Nanobody mutations at the surface of a DNA repair methyltransferase

The target is methylated-DNA--[protein]-cysteine S-methyltransferase, or possibly one domain of it: MKTQSPKSFTERVHEIVAQIPKGEVLTYKQVAIMAGKPQAARAVGMIMSKNRSPKIPCHRVIRTDGKMGGYAMGGIERKKQILKEEGYEAL

The binder starts as this nanobody, numbered sequentially rather than by an antibody scheme: QLQLVESGGGLVQAGGSLRLSCTASGSTLISGWFRQGPGKEREFVAVIGNRSGSTYYVDSVKGRFTISRDNAKNTLYLQMNSLKSEDTAVYYCAAIDAVRTSGLYWGKGTRVTVSS

This is the structural model for those sequences.
């Protein structure tokens, strides 16, 4: 049985984002805080932009002001569509 | 609104152990422990995801601290072993709730003092 190795910031971000259920969102800032680097919201955005795994719901991470931010898998309009289908109501 | 109450802090000798508890007034999605030493900024200690049970820790506590949850009690734990003077801090519970609000909530903290 393997003992748990140190997790990188990227791994911690992925694990947090994987927790976000359908119909919910977190902000880049909230993810950065819970991943242990409160000032790293931009780095969270970069990690999300590089993610290609369908297991990581990057579309559920938005800006602190409630706006979408970018979405590498089809742009902002695709992100809005997915969130709407999941039951998230933007302000 | 989610309320978090920590307990279990106190005075302990270096090498000793303490167990911190944090009881939440409702379900949490992600929860963890942060700490603030004298004159320092609040720093990350450990986090656990409610759905996966996945954990991660700051490097300085790995192998010594264990984060866990009791979902039936909405209670988060931090088992702290092999305590060092550097672990002296106010320990804060933090959580994101499981309802449709995206709030990040903090407890008021519990003090841990590690003496030599």
């Amino acid at each position: 049985m393997k003992t748990q190795s140190p997790k990188s910031f990227t791994e911690r971000v992925h694990e947090i984002v994987a927790q976000i259920p359908k119909g919910e969102v977190l902000t880049y800032k909230q993810v950065a805080i819970m991943a242990g680097k409160p000032q790293a919201a931009r780095a969270v955005g970069m990690i999300m932009s590089k993610n290609r795994s369908p297991k990581i719901p990057c579309h559920r991470v938005i800006r602190t002001d409630g706006k979408m931010g970018g979405y590498a898998m089809g742009g902002i309009e695709r992100k809005k569509q997915i969130l709407k289908e999941e039951g998230y109501e933007a302000l | 609104q989610l309320q978090l109450v920590e307990s279990g802090g106190g005075l302990v000798q270096a090498g000793g152990s303490l167990r911190l508890s944090c009881t939440a007034s409702g379900s949490t999605l992600i929860s963890g422990w942060f700490r603030q030493g004298p004159g320092k900024e609040r720093e990350f200690v450990a986090v656990i995801g409610n759905r996966s049970g996945s954990t991660y820790y700051v490097d300085s506590v790995k192998g010594r601290f264990t984060i866990s949850r009791d979902n039936a009690k909405n209670t988060l734990y931090l088992q702290m072993n092999s305590l060092k003077s550097e672990d002296t801090a106010v320990y804060y519970c933090a959580a994101i709730d499981a309802v449709r609000t995206s709030g990040l909530y903090w407890g008021k903290g519990t003090r841990v003092t590690v003496s030599s």

Every structure and binding effect described here is computed, not measured.

What happens when the binder changes from S to I at position 31 and T to R at position 55? The variant ranks worse than the starting design, which remains the parent sequence. Binder S31 only grazes target M34, and T55 is just as marginal against target K7. The larger side chains may be hard to accommodate, but the variant has no reliable pose to show this.

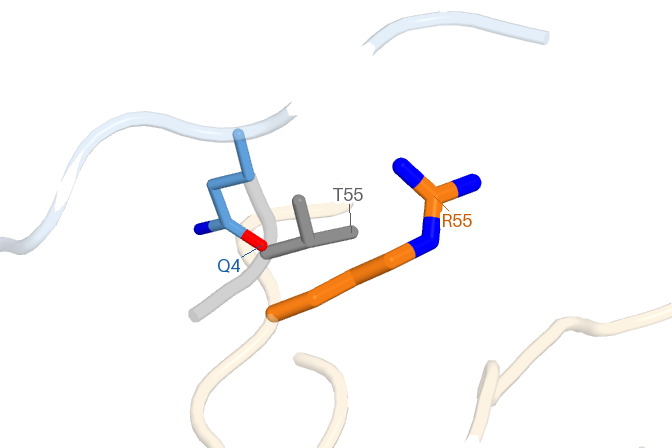
T to R at position 55 near target Q4, with the old side chain in gray, the new one in orange and the target in blue. Here and below, any dashes link polar atoms that lie close in one sampled model; the description keeps to bonds found in a majority of the models.

How about G to N at position 32 with R to K at position 100? This pair is predicted to weaken binding. In the parent sequence, G32 lies at the edge of target M34 and R100 brushes target E24. Such faint contacts do not explain the loss, and the new ones cannot be modelled with confidence.

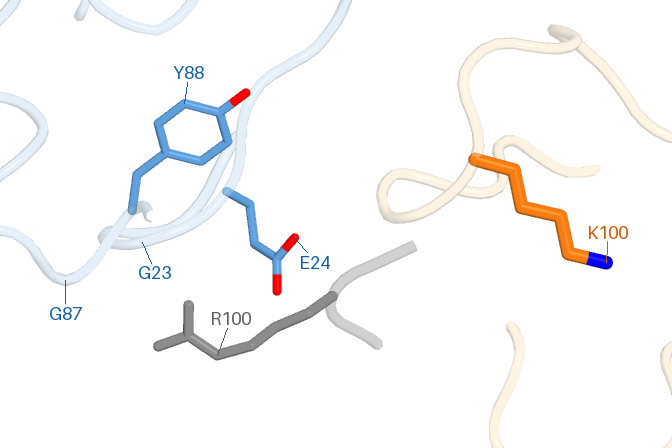
R to K at position 100, overlaid on the parent pose near target E24 and Y88.

What comes of S to Y at position 31 and Y to R at position 56? The mutations are predicted to destabilize the complex. Binder S31 has little contact to lose, but Y56 rests against target R12 and A35 and hydrogen bonds to the backbone of M34. The variant's placement is uncertain, though replacing an aromatic ring with a positive charge beside target R12 is a plausible cost.

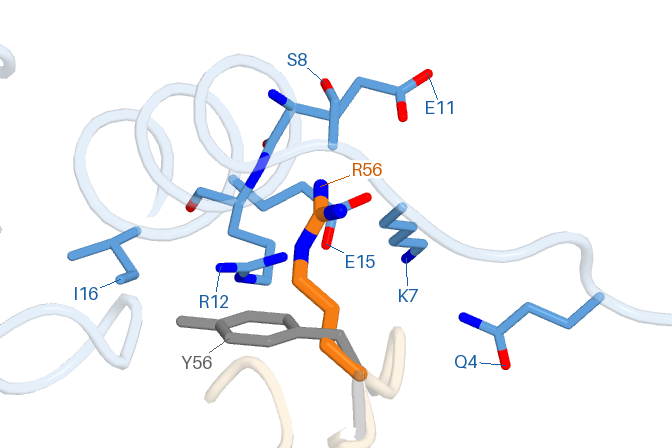
Y to R at position 56, overlaid on the parent pose near target K7, R12 and E15.

How does the binder fare with S to T at position 52 and G to K at position 103? It ranks better, and this variant becomes the parent sequence. T52 keeps serine's hydrogen bond to target Q19 and, with its extra methyl group, also packs against that residue. K103 only skims target Q30, as glycine did, while binder W106 gains contact with target I33. The added packing may account for the gain, but neither mutation can be credited alone.

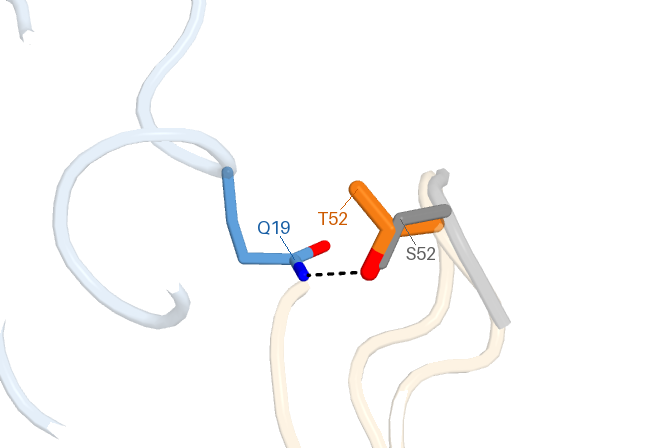
S to T at position 52 beside target Q19.

What follows from G to D at position 49 and S to T at position 54? Binding is predicted to weaken greatly. Binder G49 and S54 hardly reach target Q19 and E15, respectively, and the variant yields no trustworthy pose. One possibility is that aspartate's negative charge is unwelcome in a region that includes the acidic target E15.

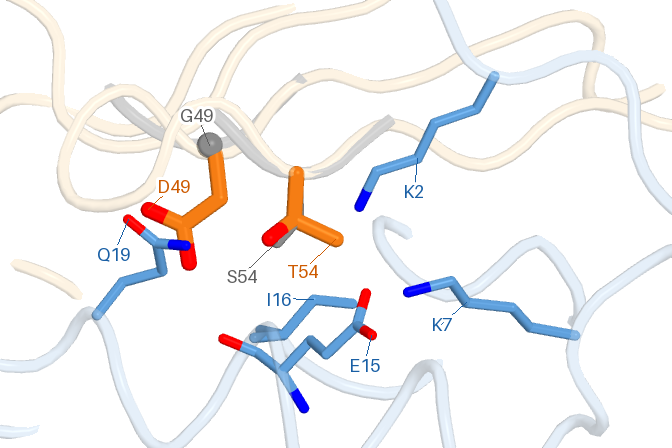
G to D at position 49 and S to T at position 54, overlaid on the parent pose near target E15, I16 and Q19.

And S to Q at position 54 together with L to W at position 104? This variant ranks far worse. Binder S54 is peripheral, whereas L104 sits against the hydrophobic side chains of target I33 and M34. Tryptophan is also hydrophobic, but its broad, rigid rings may not fit against this helix. Without a dependable structure, that remains a guess.

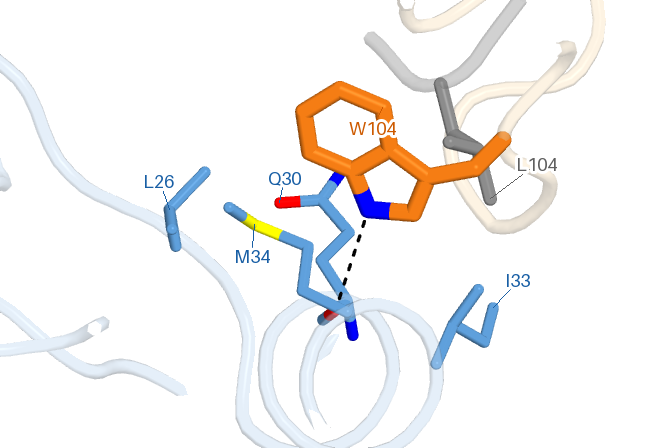
L to W at position 104 beside target Q30, I33 and M34.

What if R to Q at position 51 accompanies Y to R at position 56? The pair is predicted to destabilize the complex severely. Binder R51 packs against target Q19 and forms backbone-mediated hydrogen bonds with it, while Y56 leans on target R12. The new contacts are unresolved. Arginine at position 56 has now lost alongside different partner mutations, which casts suspicion on it without isolating its effect.

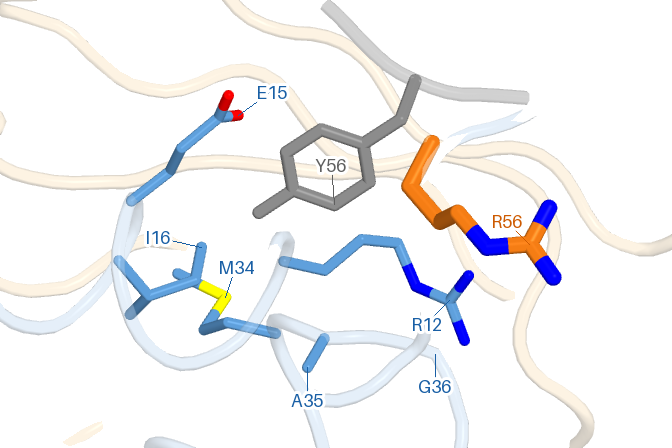
Y to R at position 56 among target R12, E15, I16 and M34.

Where do G to L at position 49 and S to K at position 54 lead? They are predicted to strengthen binding greatly, and both enter the parent sequence. Where glycine scarcely met target Q19, L49 lies across E15, I16 and Q19, presumably filling vacant space along the target helix. K54 goes beyond serine's glancing contact to pack against target E15 and form a salt bridge with it, although it also approaches the like charge of target K7.

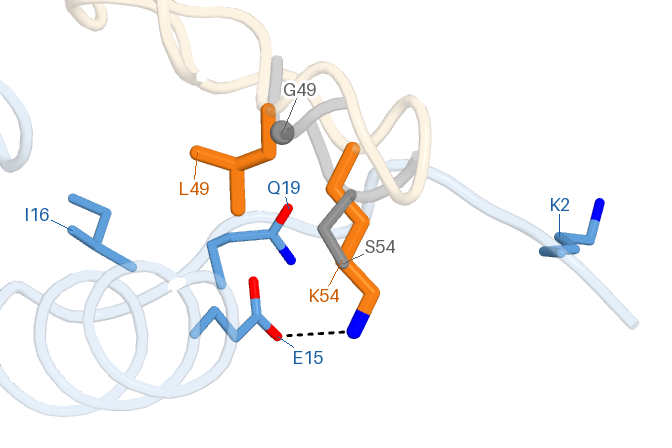
G to L at position 49 and S to K at position 54 beside target E15, I16 and Q19.

What is the effect of L to H at position 49 with T to L at position 52? The result ranks far worse, and the binder shifts on the target. Residue 49 leaves target E15, I16 and Q19 for L26 and M34, while residue 52 moves from the fringe of target Q19 onto P21 and E24. Binder R51 loses its hydrogen bonds to target Q19, and K54 its packing on target E15. The new contacts seem a poor substitute for the hold on that helix.

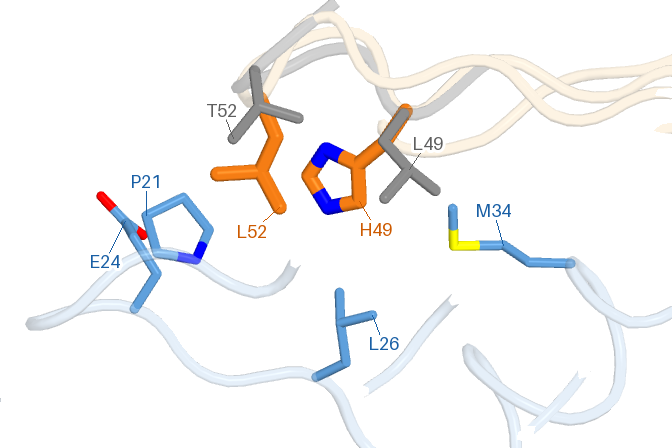
L to H at position 49 and T to L at position 52 near target P21, E24, L26 and M34, with the parent overlaid on the new pose.

How do T to Q at position 52 and L to V at position 104 compare with the parent sequence? They are predicted to weaken binding sharply. Q52 brushes target Q19 as threonine did, and V104 meets the same target residues as leucine: Q30, I33 and M34. The contacts leave this result unexplained.

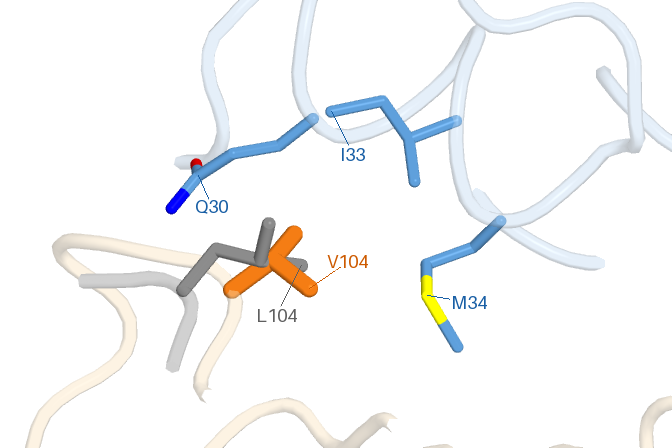
L to V at position 104 beside target Q30, I33 and M34.

What about R to G at position 51 and K to S at position 54? This combination is predicted to stabilize the complex and becomes the parent sequence. G51 gives up arginine's other contacts with target Q19 but keeps the hydrogen bond from its own backbone. S54 loses the salt bridge to target E15, along with the like-charge approach to target K7. Binder Y56 also stops packing on target K7 and E15, and L104 on target M34.

Lost contacts do not readily explain a gain, though relief of repulsion or a more adaptable loop might. Since position 54 is serine again, L49 looks like the lasting benefit of the earlier pair.

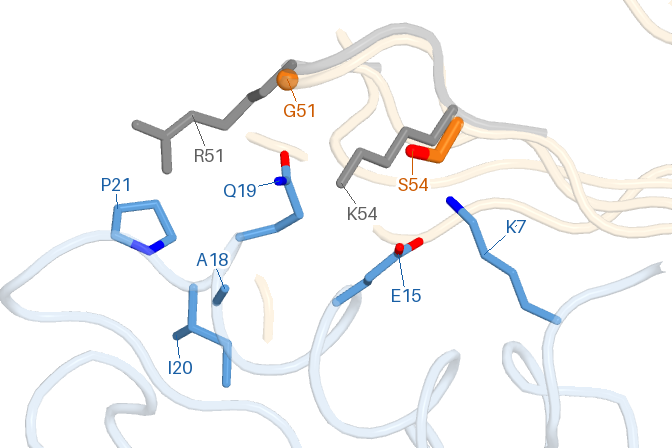
R to G at position 51 and K to S at position 54 near target K7, E15 and Q19.

What do T to Y at position 101 and S to T at position 102 bring? The variant ranks far worse. Binder T101 hydrogen bonds to target E24, Q30 and the backbone of V25. Tyrosine retains only a backbone bond to E24 and packs instead against target Y88 and L91. T102 trades serine's backbone bond to target Q30 for contact with L26. The new packing apparently cannot replace this polar network.

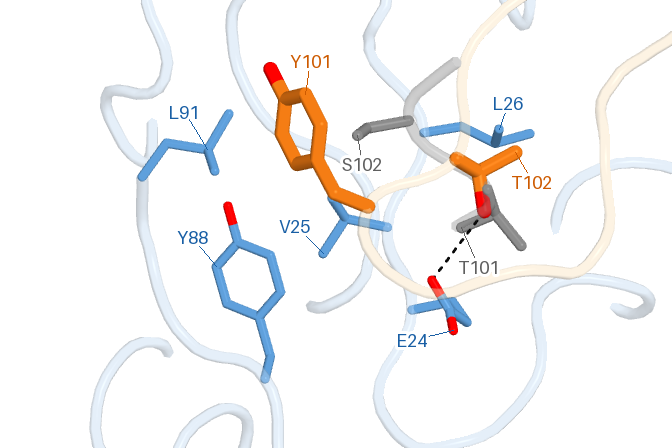
T to Y at position 101 and S to T at position 102 near target E24, L26 and Y88, with the parent overlaid on the new pose.

How does A to F at position 94 combine with T to Q at position 101? A large destabilization of the complex is predicted, with no credible pose. Binder A94 only just reaches target M34, and there may be no room for a ring. Glutamine is polar, but may be too long to reproduce threonine's hydrogen bonds to target E24 and V25.

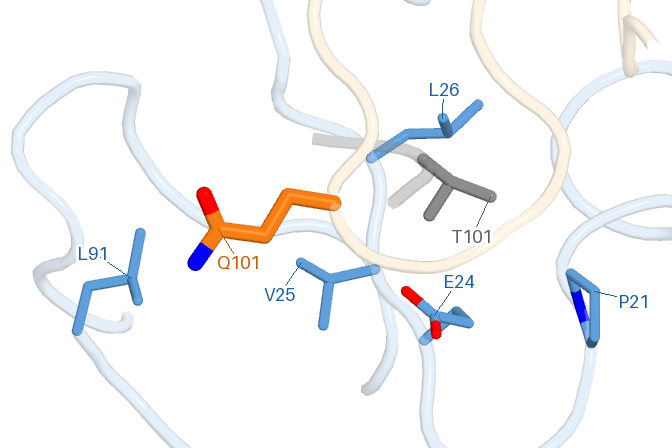
T to Q at position 101, overlaid on the parent pose near target E24, V25 and L26.

Does anything change with I to V at position 30 and T to N at position 52? Binding is predicted to weaken. Binder I30 spans target I16 and M34, while valine, a carbon shorter, reaches only M34. N52 stays as marginal to target Q19 as threonine was. The loss of target I16 is a likely cost, even though binder L104 regains contact with target M34.

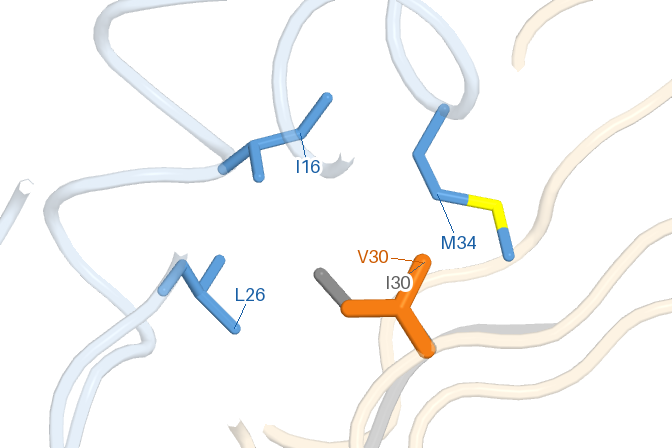
I to V at position 30 beside target I16, L26 and M34.

What happens with G to Y at position 51 and T to Y at position 101? This variant ranks far worse. Y51 preserves the backbone bond to target Q19 and adds packing there. Y101, however, abandons target E24, V25 and Q30 for Y88, E89 and L91, hydrogen bonding to the E89 backbone. Binder I96 also loses target Q30. Disruption of the threonine's network again seems the likelier cause.

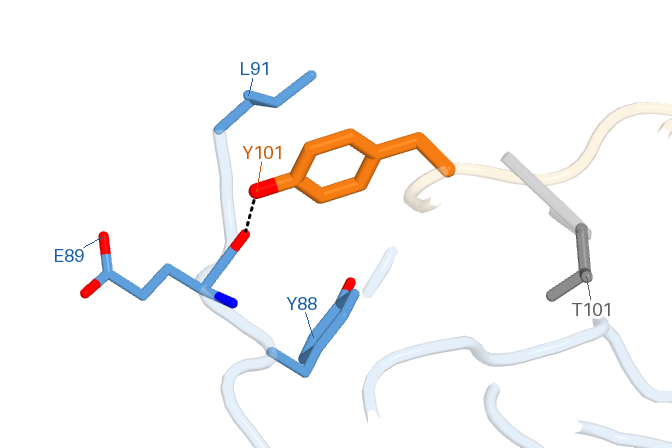
T to Y at position 101 near target Y88, E89 and L91, with the parent overlaid on the new pose.

And if the mutations are T to Y at position 52 and Y to Q at position 56? They are predicted to weaken binding substantially. Binder T52 hardly engages target Q19, but Y56 now packs against target R12 and I16 and hydrogen bonds to E15. Glutamine can form hydrogen bonds but lacks the ring's broad surface, which may matter here. The variant cannot be placed reliably enough to tell.

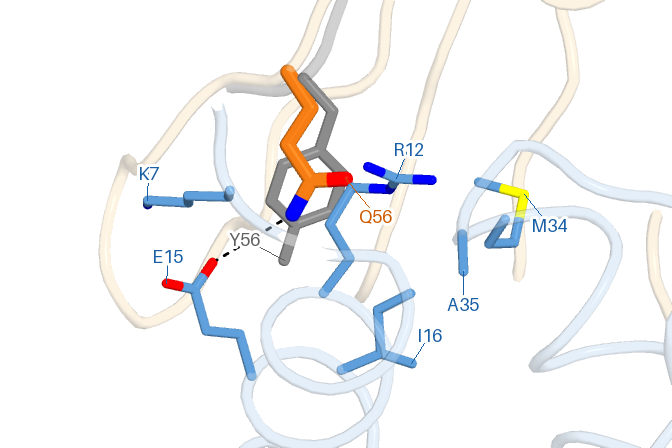
Y to Q at position 56 beside target R12, E15 and I16.

How does the complex respond to I to T at position 96 and S to R at position 102? The pair is predicted to destabilize it. Binder I96 nestles against target L26, Q30 and M34, whereas the smaller, polar threonine only grazes L26 and Q30. R102 keeps the backbone bond to target Q30, adds packing on V25 and hydrogen bonds to Y88. Those additions appear insufficient to offset the lost hydrophobic contact.

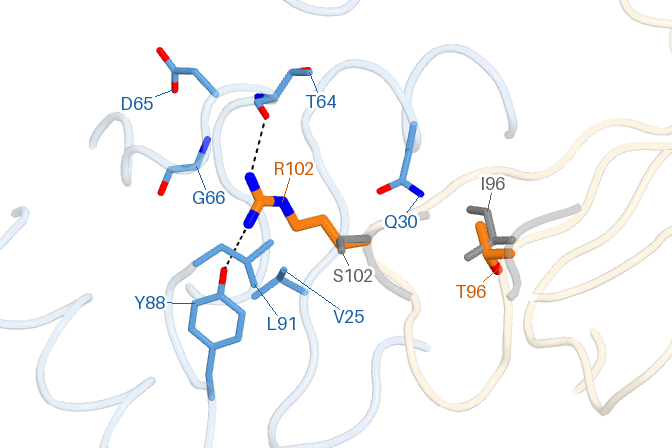
I to T at position 96 and S to R at position 102 near target V25, Q30 and Y88.

What results from L to Y at position 29 with I to V at position 30? The variant ranks far worse. Y29 touches target P21 as leucine did, and V30 again misses target I16. Elsewhere, binder Y56 loses target I16, binder I96 loses target Q30, and binder T101 loses a hydrogen bond to target E24. The bulkier ring may unsettle the wider interface, but its effect is not isolated.

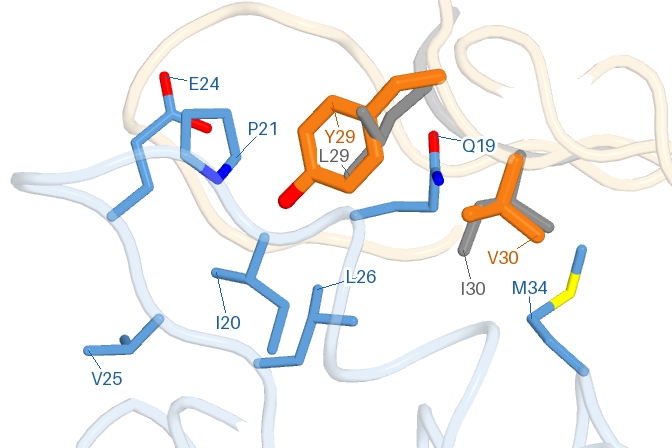
L to Y at position 29 and I to V at position 30 near target P21, L26 and M34.

What about L to N at both positions 29 and 104? Binding is predicted to weaken markedly. The binder's leucines cover target P21 and I33, respectively. No convincing pose emerges for the variant, but asparagine's polar amide is probably a poor match for these nonpolar surfaces, despite its similar size.

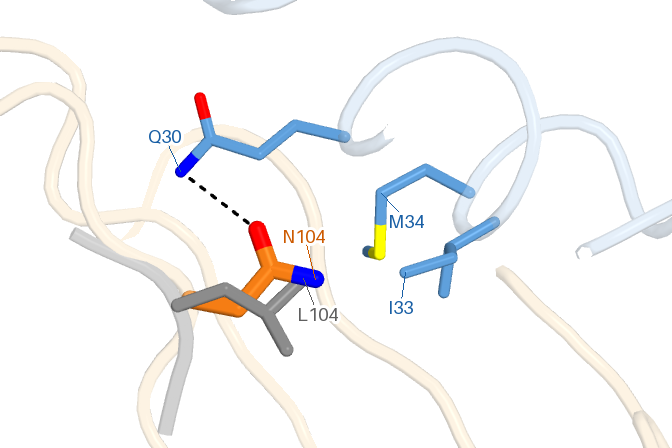
L to N at position 104 beside target Q30, I33 and M34.

The best design overall carries G to L at position 49, R to G at position 51, S to T at position 52 and G to K at position 103. It ranks far better than the start and has a confidently predicted interface.

Its sequence is: QLQLVESGGGLVQAGGSLRLSCTASGSTLISGWFRQGPGKEREFVAVILNGTGSTYYVDSVKGRFTISRDNAKNTLYLQMNSLKSEDTAVYYCAAIDAVRTSKLYWGKGTRVTVSS

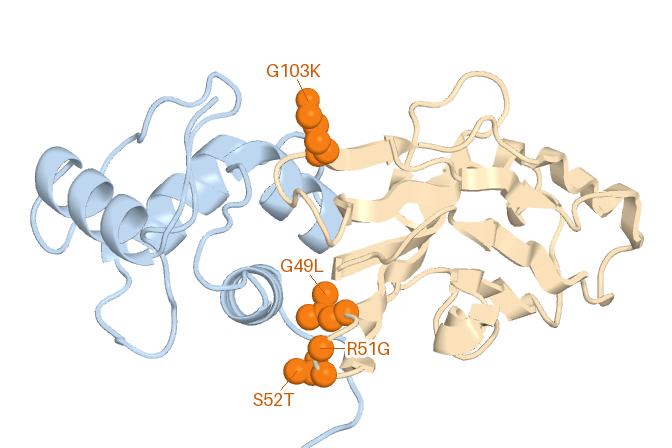
The final complex, with the target in pale blue, the binder in pale orange and side chains that differ from the start as orange spheres.

Against this target, the predictions favor closely fitted hydrophobic side chains along the helices. Binder L49 covers target E15, I16 and Q19, and binder I30 bridges target I16 and M34. Binder V47 and I96 also meet target M34, while binder F34 and L104 cover target I33. Leucine at position 29 suits target P21, and tyrosine at position 56 offers both a ring for target R12 and I16 and a hydrogen bond to E15.

The favored polar contacts come largely from small residues and their backbones: binder G51 to target Q19, binder T101 to target E24, V25 and Q30, and binder S102 to target Q30. A salt bridge from position 54 appears dispensable.

Because the mutations come in pairs, warnings about single positions are inferences. Still, the predictions disfavor variants that enlarge binder T101, replace Y56 with arginine or glutamine, shorten I30 or I96, put aspartate or histidine at position 49, or alter the size or polarity of L29 and L104. They favor adding well-fitted packing while leaving the hydrogen-bond network intact.